Student: The target is a protein kinase domain-containing protein from Streptomyces, with this sequence: MSSARSDGRVLAARPGDPKRVGPYRIIGRLGSGGMGTVYAGLDDAGLRVAVKVVHSAQADDAEFRARFRREVQLSARVQGPCLIPLVAADVEAASPWLATAYAPGLTLDRHIATYGPLAGGTLYAFAAGTAQALAAIHAAGVVHRDVKPQNVILTAGGPGFWTSASPMPPTAHP

The starting design is a 76-residue minibinder: MSEEEIEKIYKKFESLLYQLIKAALEEDFEKFEKVAKELEDFVDKNKDHLKEETLEFYKIVLKYAKAYMEELKKSQ

Modelled complex:
Amino acid sequence: MSSARSDGRVLAARPGDPKRVGPYRIIGRLGSGGMGTVYAGLDDAGLRVAVKVVHSAQADDAEFRARFRREVQLSARVQGPCLIPLVAADVEAASPWLATAYAPGLTLDRHIATYGPLAGGTLYAFAAGTAQALAAIHAAGVVHRDVKPQNVILTAGGPGFWTSASPMPPTAHP
Amino acid sequence: MSEEEIEKIYKKFESLLYQLIKAALEEDFEKFEKVAKELEDFVDKNKDHLKEETLEFYKIVLKYAKAYMEELKKSQ
Repeated sequence: MSSARSDGRVLAARPGDPKRVGPYRIIGRLGSGGMGTVYAGLDDAGLRVAVKVVHSAQADDAEFRARFRREVQLSARVQGPCLIPLVAADVEAASPWLATAYAPGLTLDRHIATYGPLAGGTLYAFAAGTAQALAAIHAAGVVHRDVKPQNVILTAGGPGFWTSASPMPPTAHP
Repeated sequence: MSEEEIEKIYKKFESLLYQLIKAALEEDFEKFEKVAKELEDFVDKNKDHLKEETLEFYKIVLKYAKAYMEELKKSQ
């Protein structure tokens, strides 16, 4: 059987990528942005996680660290069936990081670009899951502020929303 | 505009979006029309303070919710 490369946006590791982050063994990249790199990792049981590691430039910035701590704390408070759960974090590490459950699938924007508009049962699941996610976020006293198609992943079990601090895949590059 | 004012805009936006989706899922035509109008008016007034990708998500959800409710009306 071929690897699940079509499911995950796991890209090849680059020189300088860590072999481990906290308890997780790094198996590749999921994306990179201005504040950090998101890796695909494995826990001790072999389960996949997404691990966001803050760039060293941001790690030395006290204002950024305070913001990252607050976002991790907020993410830890929000639980729900259509939210991608925070699994672990180390906001005090030299390179701060957080880990979430790995969610196989395409982001909403990529799904629409690839397969066209949502329809039928998939549309209903998306609507129900979005309502559940928003309700859970607001019940925790949190305002998301970053709801966008790139922050929603469509899985076989329905949509999954990342919080603003959680790892998210980058916008696709042509 | 202050960060606190922007946060209030996002809070209201997310609340209205939730209410829209909930009304559609409950098949409540009257509430859906009321919330859709309120949401559209709110977004029109405040779109300069919402991220472009958030506006993209709003447009997707509103389009799908309206199409769903129209199909439901026809099947009754």

Where do the two meet?

Tutor: All structures and outcomes here are computed, not measured. The binder's helix 1 lies along a largely nonpolar target helix, from Tyr124 to His138, and reaches the loop carrying Val143 and Arg145. Its helix 3 covers the target's Leu108, Ile112, Phe126 and Pro149. Each trial is compared with the reference, the best design so far, beginning with the starting sequence.

Student: What happens when the binder's Leu17, in helix 1, goes to Trp?

Tutor: The modelled interface deteriorates sharply. Leu17 rests against the target's Leu134, while the Trp variant cannot be placed reliably on the target. The large indole probably needs more room than the two helices leave.

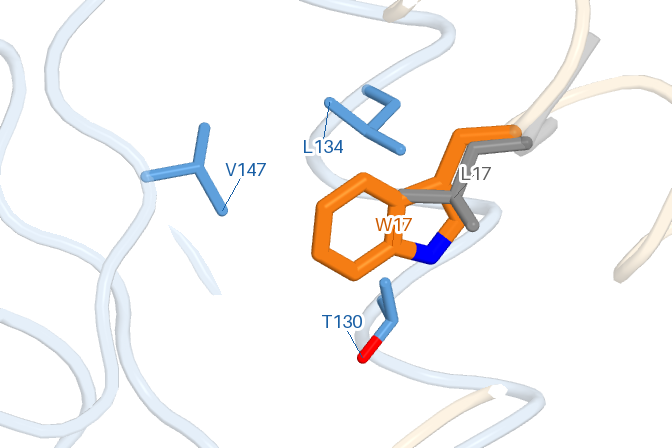
Leu17 to Trp, with the old side chain gray, the new one orange, and target residues Thr130, Leu134 and Val147 blue. Only one of the repeated predictions is pictured each time, with dashes for its possible hydrogen bonds; the description keeps to bonds found in a majority of the models.

Student: And Tyr64 to Leu, in helix 3?

Tutor: The modelled interface deteriorates. Tyr64 touches the target's Pro117, Leu118 and Leu123 and hydrogen-bonds to the Leu118 backbone. Leu keeps both leucine contacts and adds Phe126, but loses Pro117 and, lacking a hydroxyl, the hydrogen bond. The new packing apparently does not compensate.

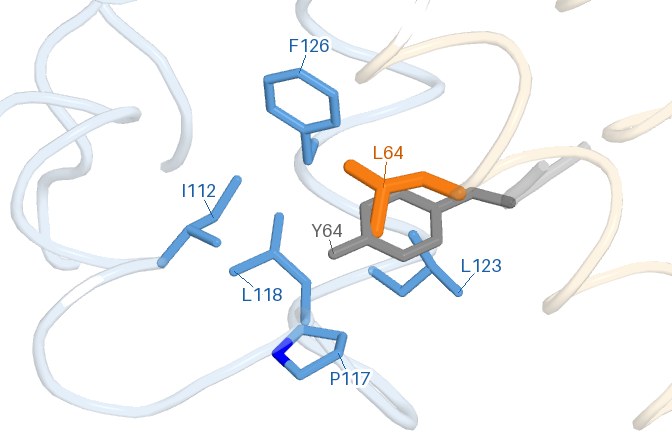
Tyr64 to Leu among target residues Pro117, Leu118, Leu123 and Phe126.

Student: What about Glu56 to Pro, in the same helix?

Tutor: With this mutation the modelled interface deteriorates. Either residue touches the target's Pro149, but elsewhere the binder's Leu17 loses contact with target Leu134. Proline has no backbone NH to support a helix, so it may distort how the binder sits.

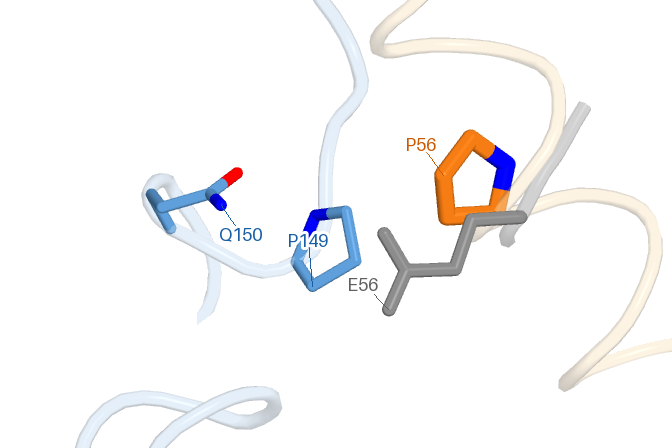
Glu56 to Pro beside target Pro149 and Gln150.

Student: How does Lys11 to Ile fare, in helix 1?

Tutor: It causes a large deterioration in the modelled interface. Lys11 lies against the target's Val143; with Ile, no dependable arrangement emerges. Ile branches next to the backbone and may fit awkwardly here, though the contacts do not establish that.

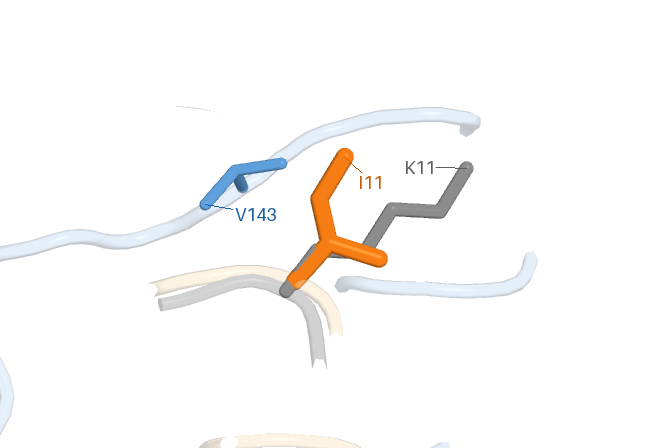
Lys11 to Ile next to target Val143.

Student: One trial combines Glu7 to Arg, Tyr10 to Phe and Ile21 to Glu in helix 1 with Glu56 to Phe in helix 3. What follows?

Tutor: The modelled interface deteriorates severely, leaving the binder's position uncertain. In the reference, Glu7, Tyr10 and Glu56 meet the target's Val143, Arg145 and Pro149 respectively, and Ile21 covers its Ala127, Thr130 and Ala131. Burying a carboxylate on that last patch could be costly, but no single mutation can be blamed.

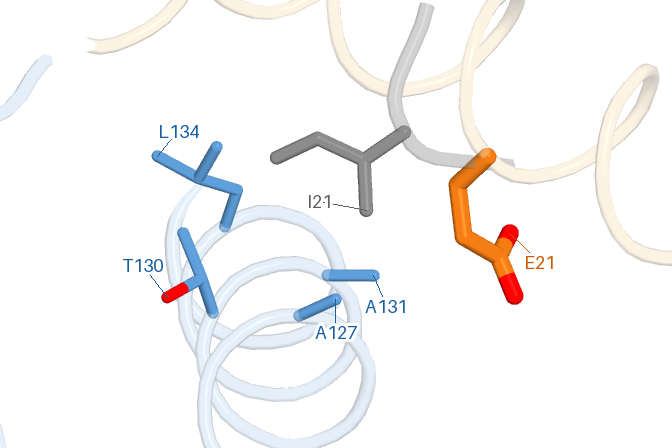
Ile21 to Glu, overlaid on the reference, with target Ala127, Thr130 and Ala131.

Student: What does Glu56 to Asp do?

Tutor: The modelled interface is essentially unchanged, so Glu stays. Asp keeps the negative charge and still reaches the target's Pro149, suggesting that Glu's extra length matters little.

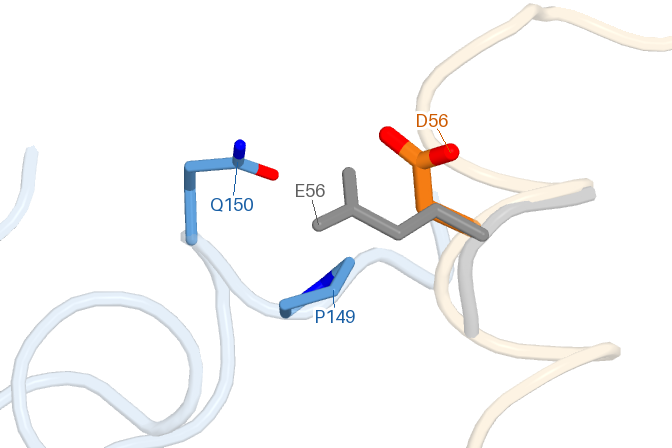
Glu56 to Asp near target Pro149 and Gln150.

Student: And Tyr18 to Trp, in helix 1?

Tutor: Here the modelled interface deteriorates greatly. Tyr18 lies across the target's Ala131, Leu134 and Ala135, whereas the variant finds no convincing placement. Alanines let helices approach closely, which may leave too little space for a double ring.

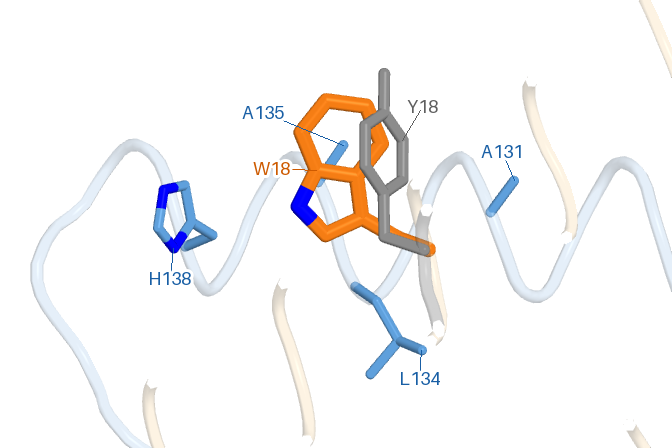
Tyr18 to Trp with target Ala131, Leu134, Ala135 and His138.

Student: What comes of Ile21 to Val, a turn further along?

Tutor: The modelled interface holds about steady, and the reference keeps Ile. The shorter Val still touches the target's Ala127 and Ala131 but not Thr130, and the binder's Glu14 loses its hydrogen bond to target His138. Neither contact seems decisive in this setting.

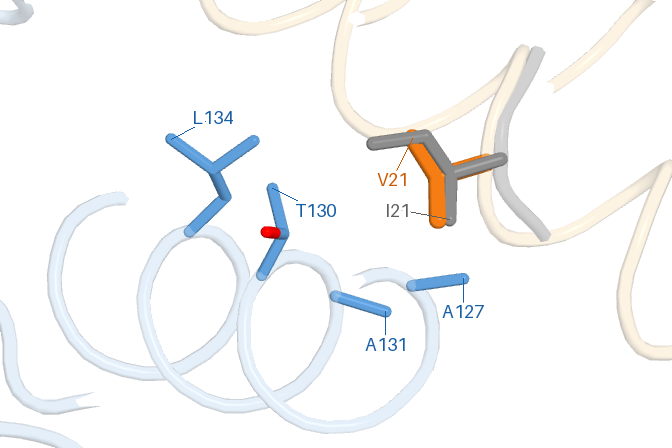
Ile21 to Val facing target Ala127, Thr130 and Ala131.

Student: How about Glu53 to Arg, in helix 3?

Tutor: The modelled interface deteriorates steeply. Glu53 sits against the target's Lys148, and the Arg variant has no trustworthy docking position. Repulsion between two positive side chains is a plausible cause.

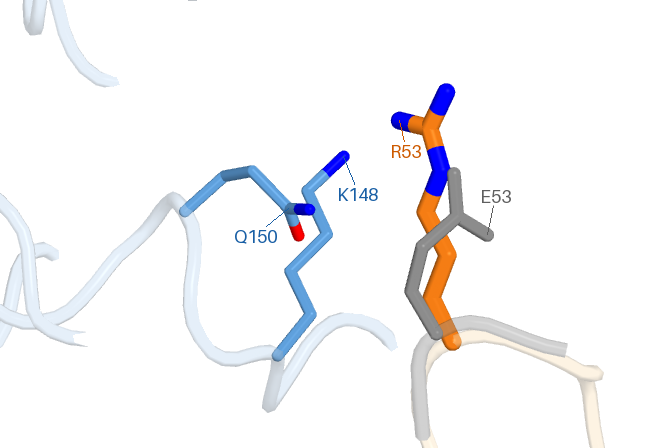
Glu53 to Arg beside target Lys148 and Gln150.

Student: What is the effect of Lys22 to Met, in helix 1?

Tutor: The modelled interface improves, and this design becomes the reference. Lys22 has no consistent target contact, while Met just grazes the target's Ala131. An uncharged side chain may suit the edge of this nonpolar patch, although so light a touch is only a partial explanation.

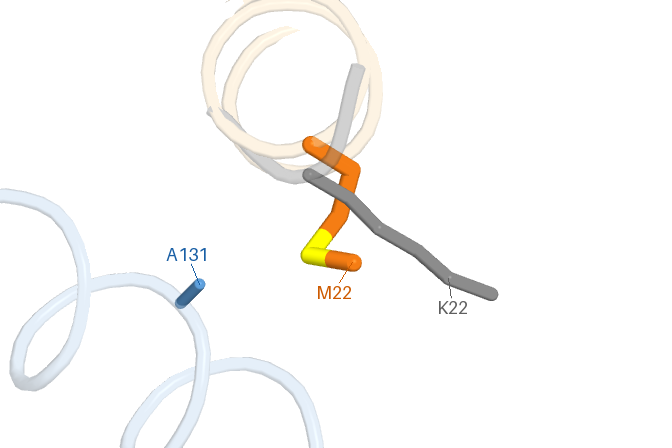
Lys22 to Met near target Ala131.

Student: With Met22 in place, what does Lys66 to Arg do in helix 3?

Tutor: The modelled interface deteriorates, so Lys stays. Neither side chain makes lasting contact with the target, and the contacts offer no explanation.

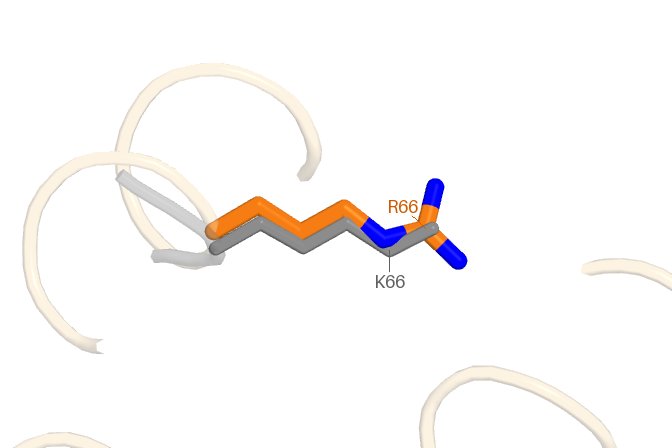
Lys66 to Arg, with no target residue close enough to draw.

Student: What about Glu14 to Lys, Leu17 to Asp and Ile21 to Val in helix 1, plus Lys51 to Met in a loop?

Tutor: Together they make the modelled interface deteriorate drastically, and no reliable complex is predicted. In the reference, Glu14 hydrogen-bonds to the target's His138 and to the backbone of His144 and Arg145. The binder's Lys51 bonds to the Arg145 backbone and forms a salt bridge with target Asp146. Lys cannot replace a carboxylate as an acceptor, Met cannot form a salt bridge, and Asp17 would put charge against target Leu134. Any of these might contribute; Val21, facing target Ala127, is roughly neutral in its own trial.

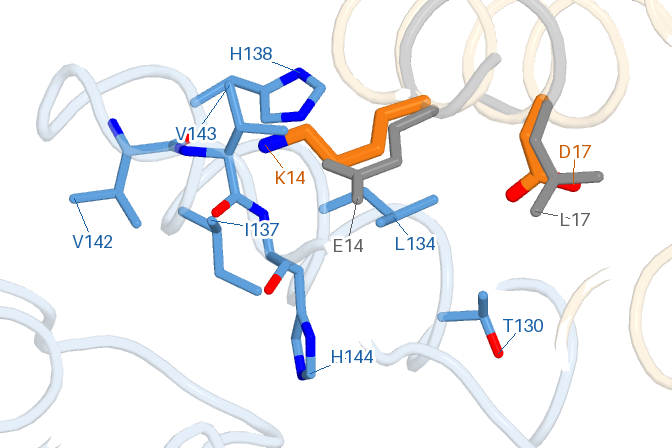
Glu14 to Lys and Leu17 to Asp, overlaid on the reference, with target Leu134, His138 and His144.

Student: How does Tyr64 to Asn turn out?

Tutor: The modelled interface deteriorates markedly. Tyr64 spans the target's Pro117, Leu118 and Leu123 and bonds to the Leu118 backbone, while the Asn variant has no well-defined placement. In this background, the shorter amide seems unable to replace the ring.

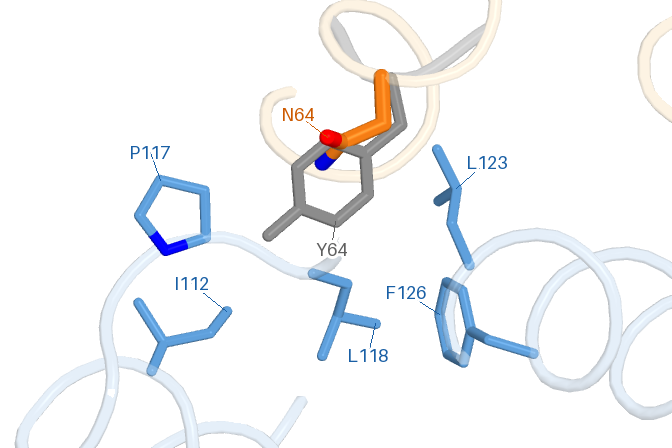
Tyr64 to Asn, overlaid on the reference, with target Pro117, Leu118 and Leu123.

Student: And Tyr10 to Glu, in helix 1?

Tutor: A large deterioration of the modelled interface results. Tyr10 leans on the target's Arg145, and with Glu the binder's location becomes unclear. Opposite charges might be expected to attract, but a broad ring may serve better against this arginine.

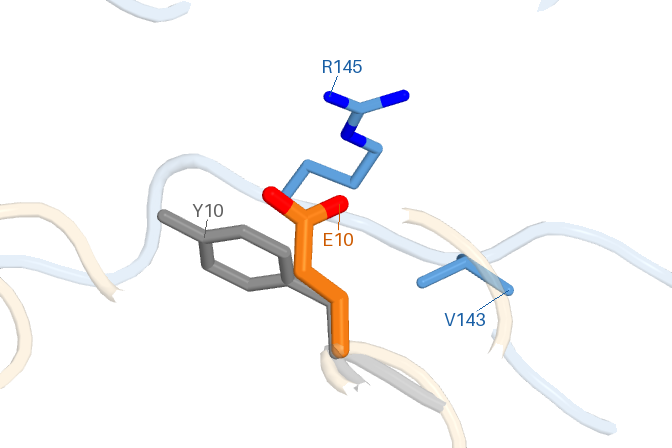
Tyr10 to Glu, overlaid on the reference, with target Val143 and Arg145.

Student: What happens with Gln19 to Glu, also in helix 1?

Tutor: This mutation improves the modelled interface, and Glu19 joins Met22 in the reference. It turns an amide into an acid of similar size, but neither residue steadily touches the target, so the contacts leave the gain unexplained.

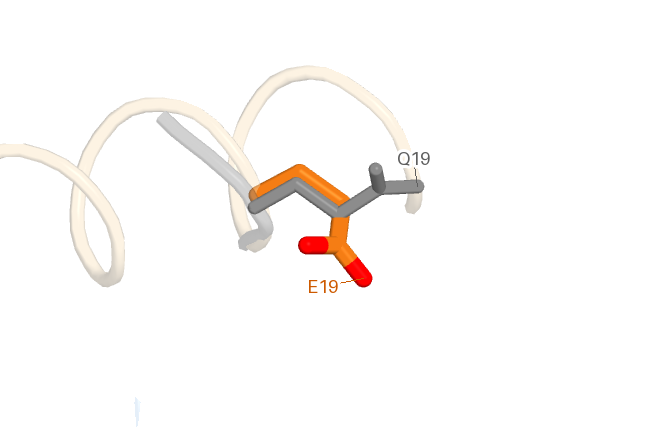
Gln19 to Glu, with no target residue near enough to show.

Student: What do Lys11 to Leu, Tyr18 to Glu, Ile21 to Asn and Tyr64 to Asn do together?

Tutor: The modelled interface improves, and all four enter the reference. In helix 1, Leu11 keeps the contact with target Val143 and adds His138. Glu18 gives up target Ala131, stays against Leu134 and Ala135, and gains a hydrogen bond to His138, whose ring can donate to a carboxylate. Asn21 retains target Ala127 but loses Thr130.

In helix 3, Asn64 leaves the target's Pro117 and Leu118, hydrogen-bonds to the Leu123 backbone, and touches Leu123 and Phe126. Elsewhere, the binder's Met22, Ile60 and Lys63 gain packing against target Ala131, Phe126 and Pro117 respectively, while its Phe57 loses Thr130. No mutation can take the credit alone. Since Asn64 by itself is very damaging, its effect appears to depend on the surrounding sequence.

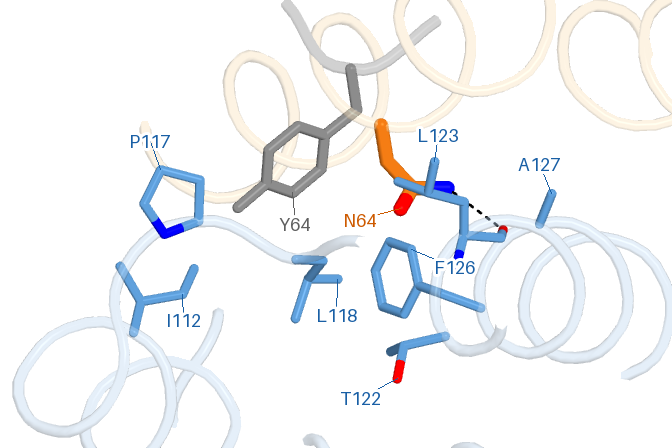
Tyr64 to Asn among target Pro117, Leu118, Leu123 and Phe126.

Student: From there, what about Leu11 to Trp and Glu18 to Phe in helix 1, with Phe57 to Tyr and Ile60 to Thr in helix 3?

Tutor: The modelled interface deteriorates heavily, and the binder shifts to a different site. Position 11 trades the target's His138 and Val143 for its Val10 and Ala12. Position 18 leaves the His138 region for the target's Gly8, Arg9, Gly105 and Leu106. Phe57 and Ile60 normally share a nonpolar surface around target Leu108 and Pro149, but Tyr57 hydrogen-bonds to target Arg48 instead, and Thr60 has no stable partner. Added bulk in helix 1 and added polarity in helix 3 may both disfavor the original site.

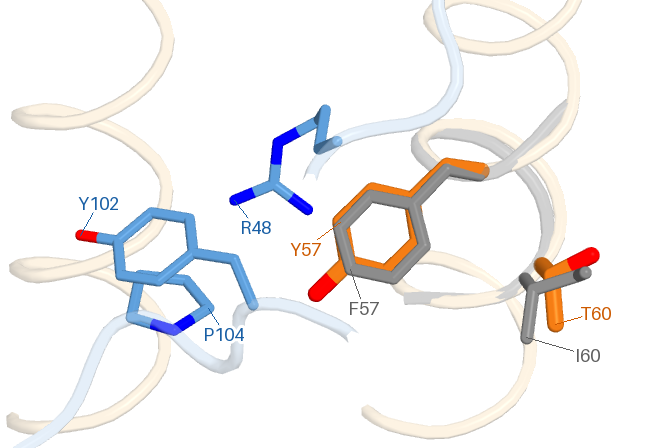
Phe57 to Tyr and Ile60 to Thr, with the designs superimposed, near target Arg48, Tyr102 and Pro104.

Student: And Tyr10 to Leu, Leu11 to Val and Leu17 to Tyr in helix 1, with Glu53 to Ala in helix 3?

Tutor: The modelled interface deteriorates sharply, with no credible placement. In the reference, Tyr10 meets target Arg145, Leu11 meets His138 and Val143, Leu17 meets Leu134, and Glu53 forms a salt bridge with Lys148. Ala cannot make that bridge, Val branches like Ile, and Tyr17 may crowd its site, but these effects cannot be separated.

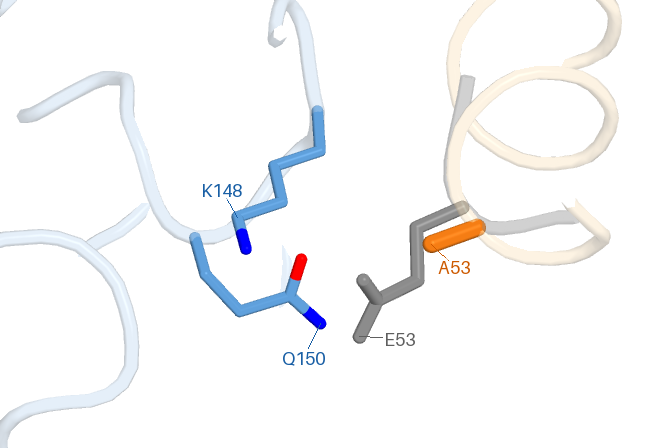
Glu53 to Ala, overlaid on the reference, with target Lys148 and Gln150.

Student: Which design is best overall?

Tutor: The one carrying Lys11 to Leu, Tyr18 to Glu, Gln19 to Glu, Ile21 to Asn, Lys22 to Met and Tyr64 to Asn. Its modelled interface is greatly improved over the start and is predicted with confidence. Its sequence is: MSEEEIEKIYLKFESLLEELNMAALEEDFEKFEKVAKELEDFVDKNKDHLKEETLEFYKIVLKNAKAYMEELKKSQ

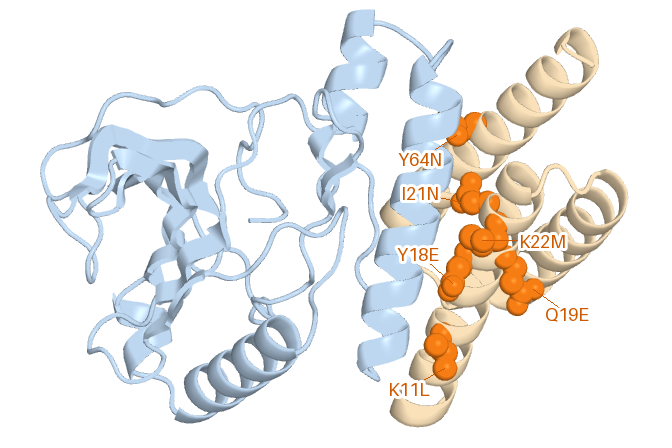
The whole final complex, with the target pale blue, the binder pale orange, and side chains that differ from the start as orange spheres.

Student: So what does this target want from a binder?

Tutor: The predictions favor nonpolar packing flanked by polar anchors. The binder's Phe57, Ile60 and Val61 cover the target surface around Leu108, Phe126 and Pro149, while its Leu17, Met22 and Leu25 follow the target helix. Along the target loop, the favored design keeps an aromatic Tyr10 against Arg145, an acidic Glu14 at the backbone, a basic Lys51 by Asp146 and an acidic Glu53 by Lys148. Support for binder positions 14, 51, 57 and 60 comes only from contacts and combined mutations, and for 25 and 61 from contacts alone.

Glu19 is favored for reasons that remain unclear. Leu11, Glu18, Asn21 and Asn64 are favored as a set, with the first two meeting target His138; outside that set, Tyr is the preferred residue tried at 64. In the binder, the predictions argue against Trp at 17 or 18, Ile at 11, Glu at 10, Arg at 53 or 66, and Pro at 56, where either Glu or Asp serves.